Interviewer: The target is the cell division protein SepF from a Micrarchaeota archaeon: MGLLDKIFGKSEKSESPDLSDIMESEGDVVNPPADFYVKRVDLRNEGDGDLAVKELVEKNIIILNVLPLTKQPNRLKGIIAKLKNHATKTNGDIALLSQSMILLTPANVKIVKTKKKQSGTVIS

The starting binder is a nanobody: EVQLVESGGRLVRTGGSLRLSCAASGRTSSLIMMGWFRQAPGKEREVVAAINVIVDLTWHADFVKGRFTISRDNAKNTVYLQMNSLKPEDTAVYYCAAIPKDNDSGIPDYWGQGTQVTVSS

Structure prediction before any mutation:
């Protein structure tokens, strides 16, 4: 515990540079080159749903945390309905990863949900 | 404070179909997930399918291979398991289970008493 306390104490702002500068610096960081990215979105409001759509249009994969809105179920249901509709219209996909985490994929990217492996069945 | 009651388990022939129901009552607005588990004699209990009851997204275990489908009646706090192309290895006690919103572990807090499914030749 003592070593972890020193490490976490430094993480608890042991007089390091301004935390807001570090967080803003992360906002300025250019992502490494890739064909597409996987990004996490914490869903706090409709604007975060709009952000998720923007990222999907840009061909990125979204891991959506719905926990912030679980106590506002009608609001959450409305946002997820729009995301389901977007996935259908773009031939993307949406699937549950856990009780509060949802995977969203962009156009023409499908999530493998179940493989059919039975005796006598052709396996693709 | 949530009660789960399963129904629909019975004897069916190989290749047959069966629909299980799980009625939830009590503080059902506290729930985030409901699902089906099964336990065959001498085996560990295993998850079959799950549904997020707020957004109706589903998950199915690979071993049901598109043969089973979980669904929910939005108005009645009832979750179903449609079981098609049944095999003898599907013989088990099927349990309904539920997870409340404040459960971070993912281990269900609420369980039904189970319903027996028997698949014969």
């Amino acid at each position: 515990m003592g070593l972890l306390d020193k490490i976490f104490g430094k993480s608890e702002k042991s007089e390091s540079p301004d935390l807001s500068d570090i967080m803003e610096s992360e906002g300025d960081v250019v992502n490494p080159p890739a064909d597409f990215y996987v990004k996490r979105v914490d869903l706090r409001n409709e604007g975060d749903g709009d952000l998720a759509v923007k990222e999907l249009v840009e061909k990125n994969i979204i891991i959506l945390n719905v926990l912030p809105l679980t106590k506002q179920p009608n609001r959450l249901k409305g946002i997820i309905a729009k995301l389901k509709n977007h996935a259908t219209k773009t031939n993307g996909d949406i699937a549950l990863l856990s009780q509060s985490m949802i995977l969203l994929t962009p156009a023409n990217v499908k999530i493998v949900k179940t493989k059919k492996k039975q005796s006598g069945t052709v396996i693709s | 404070e949530v009660q789960l009651v399963e129904s629909g388990g019975r004897l069916v022939r190989t290749g047959g179909s069966l629909r299980l129901s799980c009625a939830a009552s009590g503080r059902t607005s506290s729930l985030i997930m409901m699902g089906w588990f099964r336990q065959a004699p001498g085996k560990e209990r295993e998850v079959v399918a799950a549904i997020n009851v707020i957004v109706d997204l589903t998950w199915h275990a690979d071993f049901v291979k598109g043969r089973f489908t979980i669904s929910r009646d939005n108005a009645k706090n009832t979750v179903y398991l449609q079981m098609n192309s049944l095999k003898p290895e599907d013989t088990a006690v099927y349990y309904c289970a539920a997870i409340p919103k404040d459960n971070d572990s993912g281990i269900p807090d609420y369980w039904g008493q189970g319903t027996q499914v028997t698949v014969s030749s």

Numbering each chain sequentially, without an antibody scheme, where do they meet?

Designer: The binder's CDR2 covers a largely hydrophobic site, including the target's helical Pro73, Leu76 and Ile80 and its strand residues Ile94, Leu96 and Ile102. CDR1 and CDR3 reach target Gln99, in a loop. However plausible, these structures and binding effects are computed, not measured.

Interviewer: What comes of the first step, I32N, I54W, T58W and G106H?

Designer: It is predicted to be deleterious. Originally, binder Ile32 rests against target Gln99 and binder Ile54 against target Thr70, Pro73 and Leu76, while the other edited positions graze the surface. The variant cannot be placed reliably. Tryptophan may crowd the site, but no edit is isolated.

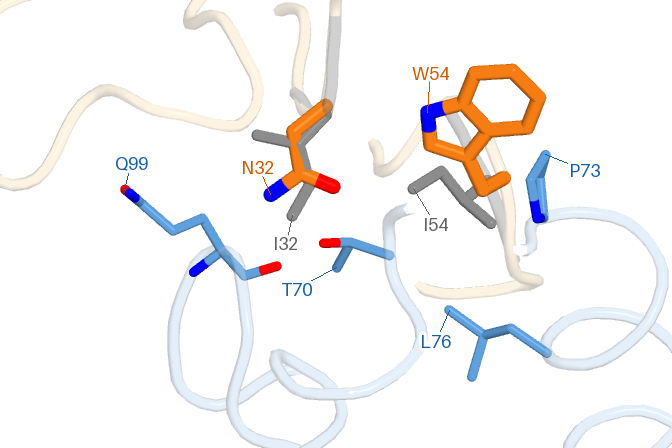
I54W and I32N overlaid on the earlier pose, with old side chains gray, new ones orange, and target Thr70, Pro73, Leu76 and Gln99 blue. Here and below, any dashes link polar atoms that lie close in one sampled model; the discussion ignores those that don't recur across predictions.

Interviewer: What about I54V with I99N?

Designer: Predicted binding is stronger, making this the working design. In CDR2, the shorter Val54 keeps target Pro73 and Leu76 but leaves Thr70. In CDR3, where isoleucine only brushes target Gln99, Asn99 hydrogen-bonds to it and touches target Phe8. The binder shifts, bringing its Met33, Phe37 and Ala50 onto Phe8, while its Lys101 loses a hydrogen bond to Thr70.

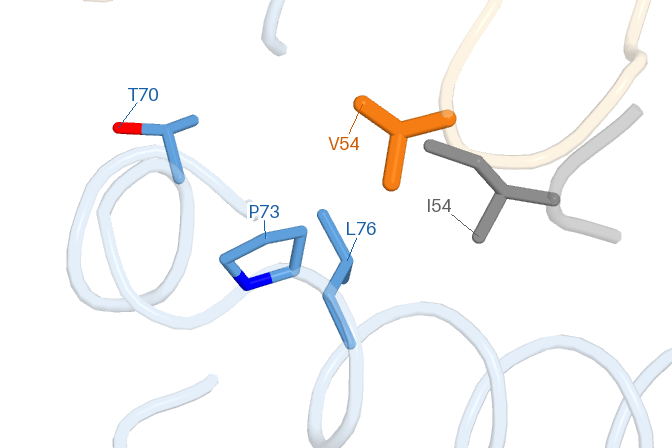
I54V beside target Thr70, Pro73 and Leu76.

Interviewer: And the reversal N99I alone?

Designer: It is predicted to bind much more weakly. Isoleucine cannot supply the side-chain hydrogen bond to target Gln99, and no dependable pose emerges. Since binder Val54 remains, this points to Asn99 as the source of the preceding gain.

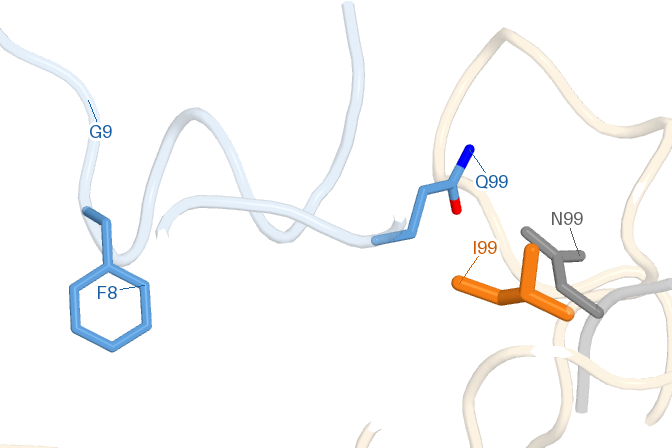
N99I beside target Phe8, Gly9 and Gln99.

Interviewer: How does M33R fare in CDR1?

Designer: It is predicted to be strongly deleterious. Methionine lies among target Ile7, Phe8, Leu96 and Gln99. Arginine's contacts are uncertain, but burying a charge in such oily surroundings is probably costly.

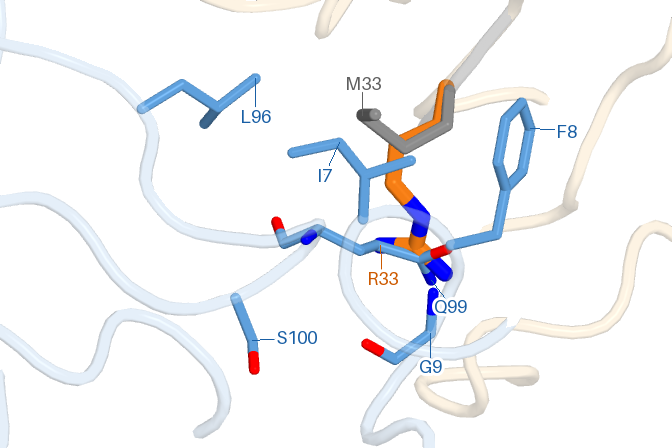
M33R overlaid on the earlier pose, near target Ile7, Phe8, Leu96 and Gln99.

Interviewer: And N52H in CDR2?

Designer: This is predicted to bind more tightly, so His52 joins the working design. Asparagine touches target Leu96 and hydrogen-bonds to the backbone of target Gln99. Histidine gives up that bond and lies against both residues, perhaps because its flat ring covers them better. The binder's framework Lys65 also gains contact with target Thr114.

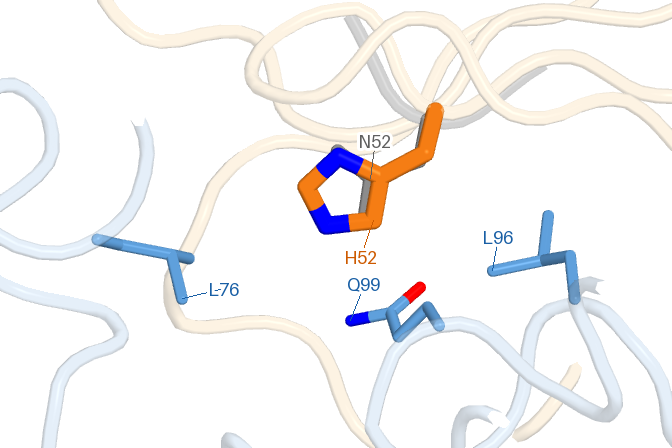
N52H beside target Leu76, Leu96 and Gln99.

Interviewer: What happens with V54T and D104P?

Designer: Predicted binding is far weaker. Binder Thr54 keeps target Pro73 and Leu76 but loses Lys77, and Pro104 in CDR3 drops aspartate's contact with target Lys10. The binder moves, separating its Met33 from target Phe8 and its Val47 from target Ile7. A hydroxyl on a hydrophobic patch, a lost charge or a stiffened loop could be responsible.

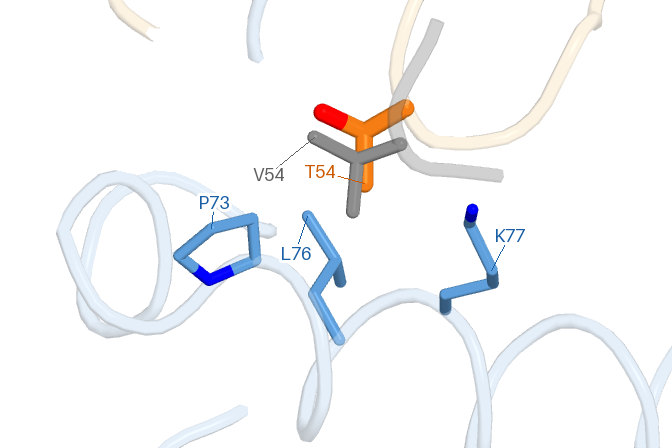
V54T beside target Pro73, Leu76 and Lys77.

Interviewer: The next step combines I32L, V54I, N99T and N103S. What follows?

Designer: It is predicted to be highly deleterious. Binder Leu32 meets target Gln99, and binder Ile54 still covers target Pro73 and Leu76. However, both replaced asparagines lose their hydrogen bonds to Gln99, and Asn99's bond to the backbone of target Phe8 goes too. In the altered pose, binder His52 gains a bond to the Gln99 backbone, but framework contacts with target Ile7 and Phe8 disappear. The CDR3 losses plausibly outweigh the gains.

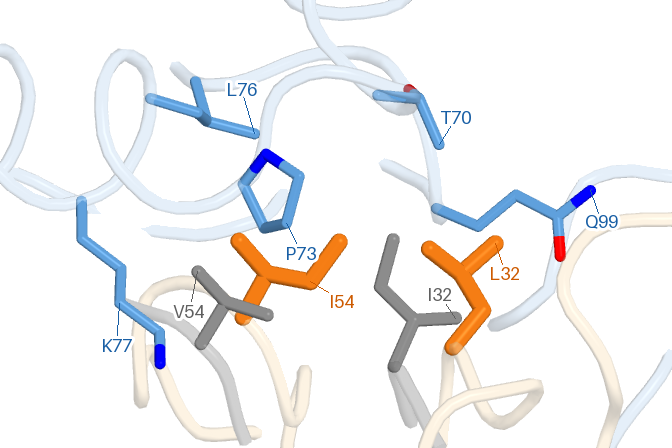
V54I and I32L beside target Thr70, Pro73, Leu76, Lys77 and Gln99.

Interviewer: What about M33S, V54Y, D56R and W59I?

Designer: That variant is predicted to bind far more weakly, and its placement is unresolved. In the working design, Met33 and Trp59 both touch target Ile7, Val54 sits on the target helix, and Asp56 skims target Lys84. Shrinking the first two may strip away hydrophobic contact, while tyrosine may be too bulky.

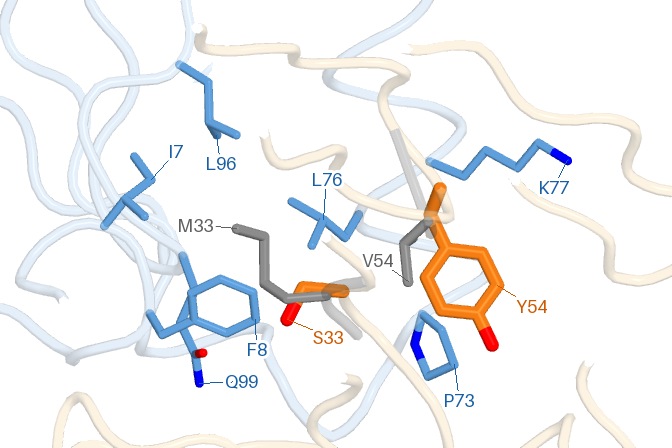
M33S and V54Y overlaid on the earlier pose, near target Ile7, Phe8, Pro73 and Leu76.

Interviewer: And H52V, L57T, D102A and N103S?

Designer: Predicted binding is much weaker, with no trustworthy pose. Beforehand, binder His52 and Leu57 share target Leu96, binder Asn103 bonds through its backbone to target Gln99, and binder Asp102 has no lasting partner. Smaller side chains at 52 and 57 may leave the hydrophobic strands poorly covered.

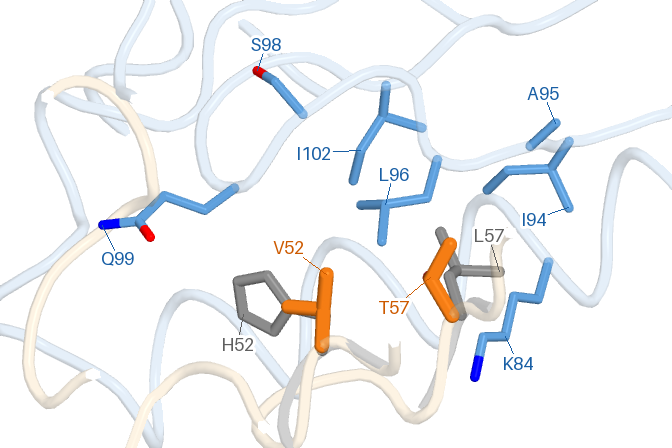
L57T and H52V overlaid on the earlier pose, near target Lys84, Ile94, Leu96 and Gln99.

Interviewer: How do M33L and L57V fare?

Designer: Together they are predicted to be strongly deleterious. Binder Met33 spans target Ile7, Phe8, Leu96 and Gln99, while binder Leu57 reaches target Lys84, Ile94, Leu96 and Ile102. The new contacts cannot be assigned, but both replacements are hydrophobic, suggesting that shape and reach matter at one or both positions.

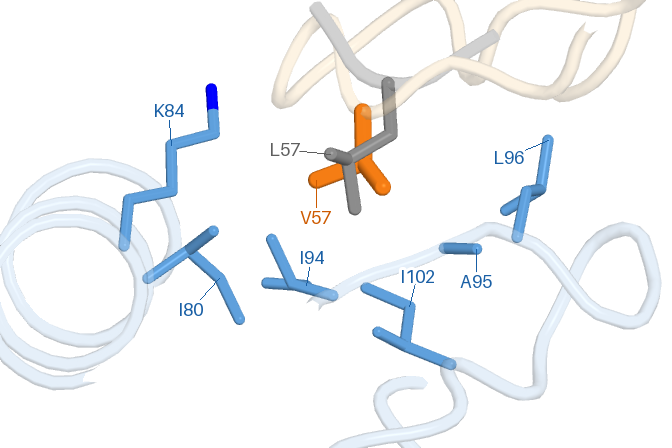
L57V beside target Lys84, Ile94, Leu96 and Ile102.

Interviewer: What of I32L, N99T, N103S and D104E?

Designer: This is predicted to bind much more weakly and gives no clear pose. Binder Asn99 and Asn103, both bonded to target Gln99, are replaced again, along with the aspartate touching target Lys10. The recurring trio of edits looks suspect, though their effects remain entangled.

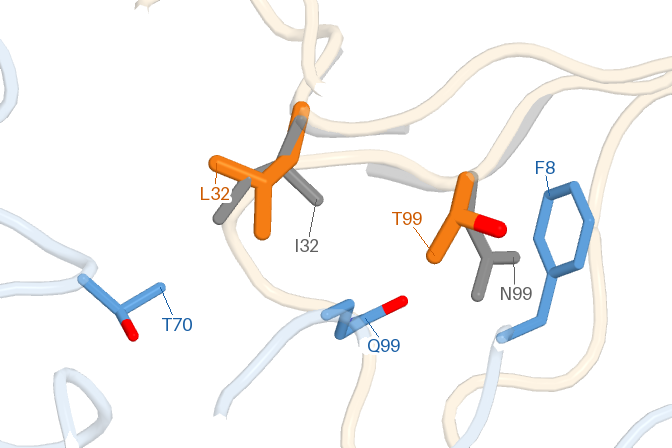
N99T and I32L overlaid on the earlier pose, near target Phe8, Thr70 and Gln99.

Interviewer: And D102R alone, in CDR3?

Designer: Predicted binding is far weaker. The aspartate has no persistent target contact and the variant has no reliable placement, so contacts do not explain this. Reversing the charge might disturb the loop or repel target Lys10.

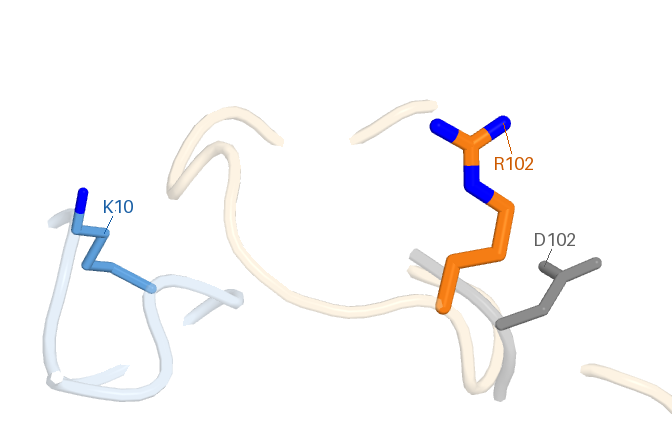
D102R with target Lys10.

Interviewer: What do I32K and S105T do?

Designer: They are predicted to be highly deleterious. Binder Lys32 meets target Gln99 more fully than isoleucine does, and binder position 105, previously free, gains a backbone hydrogen bond with target Lys10. Binder Ala50 loses target Ile7, but that hardly explains so large a drop.

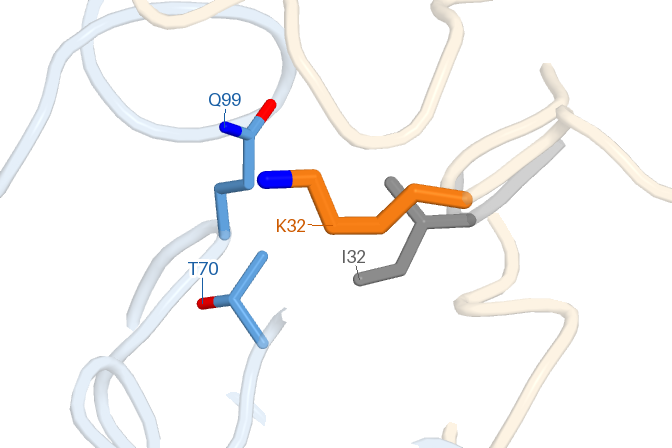
I32K beside target Thr70 and Gln99.

Interviewer: And S105T with I107E?

Designer: The pair is predicted to bind more weakly. Both CDR3 positions go from no stable contact to grazing target Gly9, while binder Val47 and Ala50 lose target Ile7. That is probably a poor exchange for hydrophobic packing.

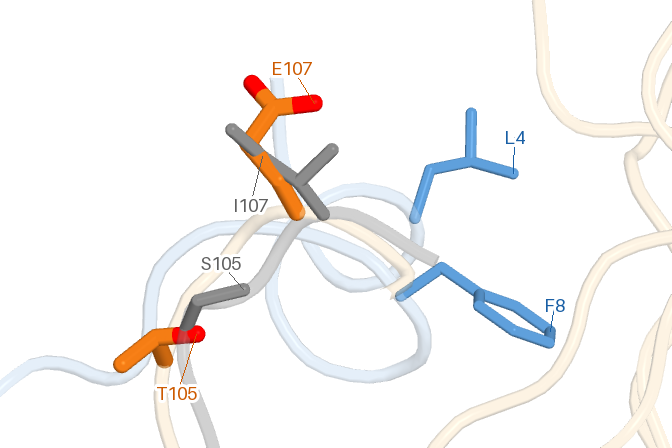
S105T and I107E with target Leu4 and Phe8.

Interviewer: What about I32K, T58P, K101I and I107E?

Designer: This step is predicted to be strongly beneficial, and all four edits enter the working design. Binder Lys32 now hydrogen-bonds to target Gln99. Binder Ile101 keeps lysine's contact with target Thr70 and adds Pro73, a plausible match for a nonpolar side chain. Binder Glu107 settles against target Gly9, while binder Pro58, like threonine, only skims target Leu96.

The binder repositions, gaining backbone hydrogen bonds from its Asp56 to target Lys84 and its Gly106 to target Gln99. Its Met33 and Leu57 leave Leu96, and its Lys65 leaves target Thr114. No single edit earns the credit, and I32K and I107E also occur in losing variants, so their company may matter.

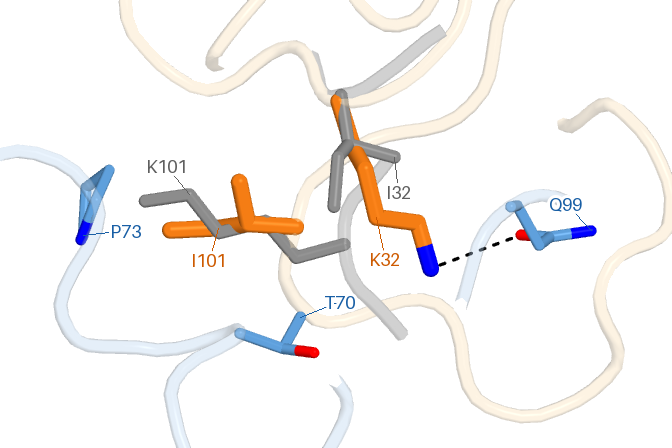
K101I and I32K beside target Thr70, Pro73 and Gln99.

Interviewer: And H52I, D56E, W59F and I101H?

Designer: Predicted binding is much weaker, so the working design stands. Each replaced residue has a target partner: His52 has Leu96, Asp56 has Lys84, Trp59 has Ile7, and Ile101 has Thr70 and Pro73. Reshaping them together may spoil the fit, though no credible pose shows how.

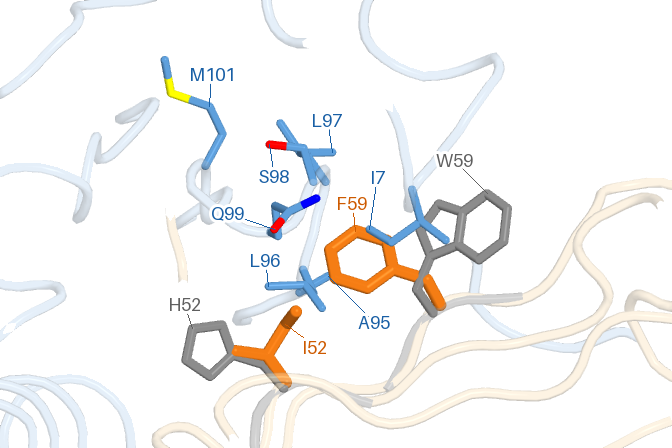
W59F and H52I overlaid on the earlier pose, near target Ile7, Leu96 and Gln99.

Interviewer: Which design comes out best overall?

Designer: The one carrying I32K, N52H, I54V, T58P, I99N, K101I and I107E, which is predicted to bind far more tightly than the start, with a confidently modelled interface: EVQLVESGGRLVRTGGSLRLSCAASGRTSSLKMMGWFRQAPGKEREVVAAIHVVVDLPWHADFVKGRFTISRDNAKNTVYLQMNSLKPEDTAVYYCAANPIDNDSGEPDYWGQGTQVTVSS

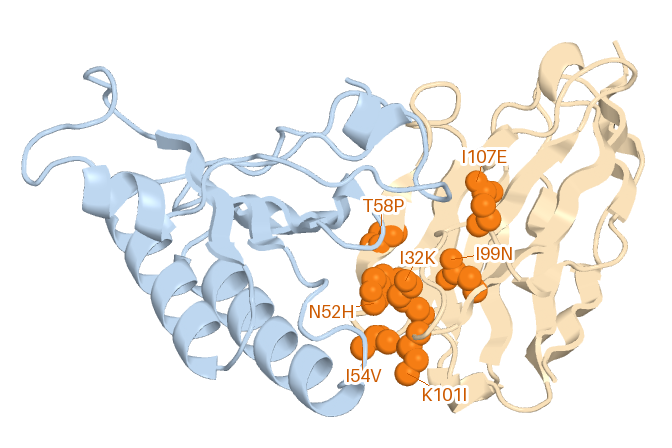
The final complex, with the target pale blue, the binder pale orange and side chains differing from the start as orange spheres.

Interviewer: What does this target want from a binder?

Designer: The predictions favor well-fitted hydrophobic cover with polar partners for target Gln99. Single edits support an amide at binder position 99, a histidine ring at 52 against target Leu96, and methionine over arginine at 33. Binder Met33, Phe37, Val47, Ala50 and Trp59 cradle target Ile7 and Phe8. The binder's aliphatic Val54, Val55 and Ile101 cover the helix, its Leu57 reaches the strands, and its Lys32 donates a hydrogen bond to Gln99, though these preferences rest on contacts and combined edits.

The predictions disfavor arginine at binder positions 33 and 102 and isoleucine at 99. More tentatively, they argue against aromatic or polar side chains at 54, shorter ones at 57, and threonine at 105.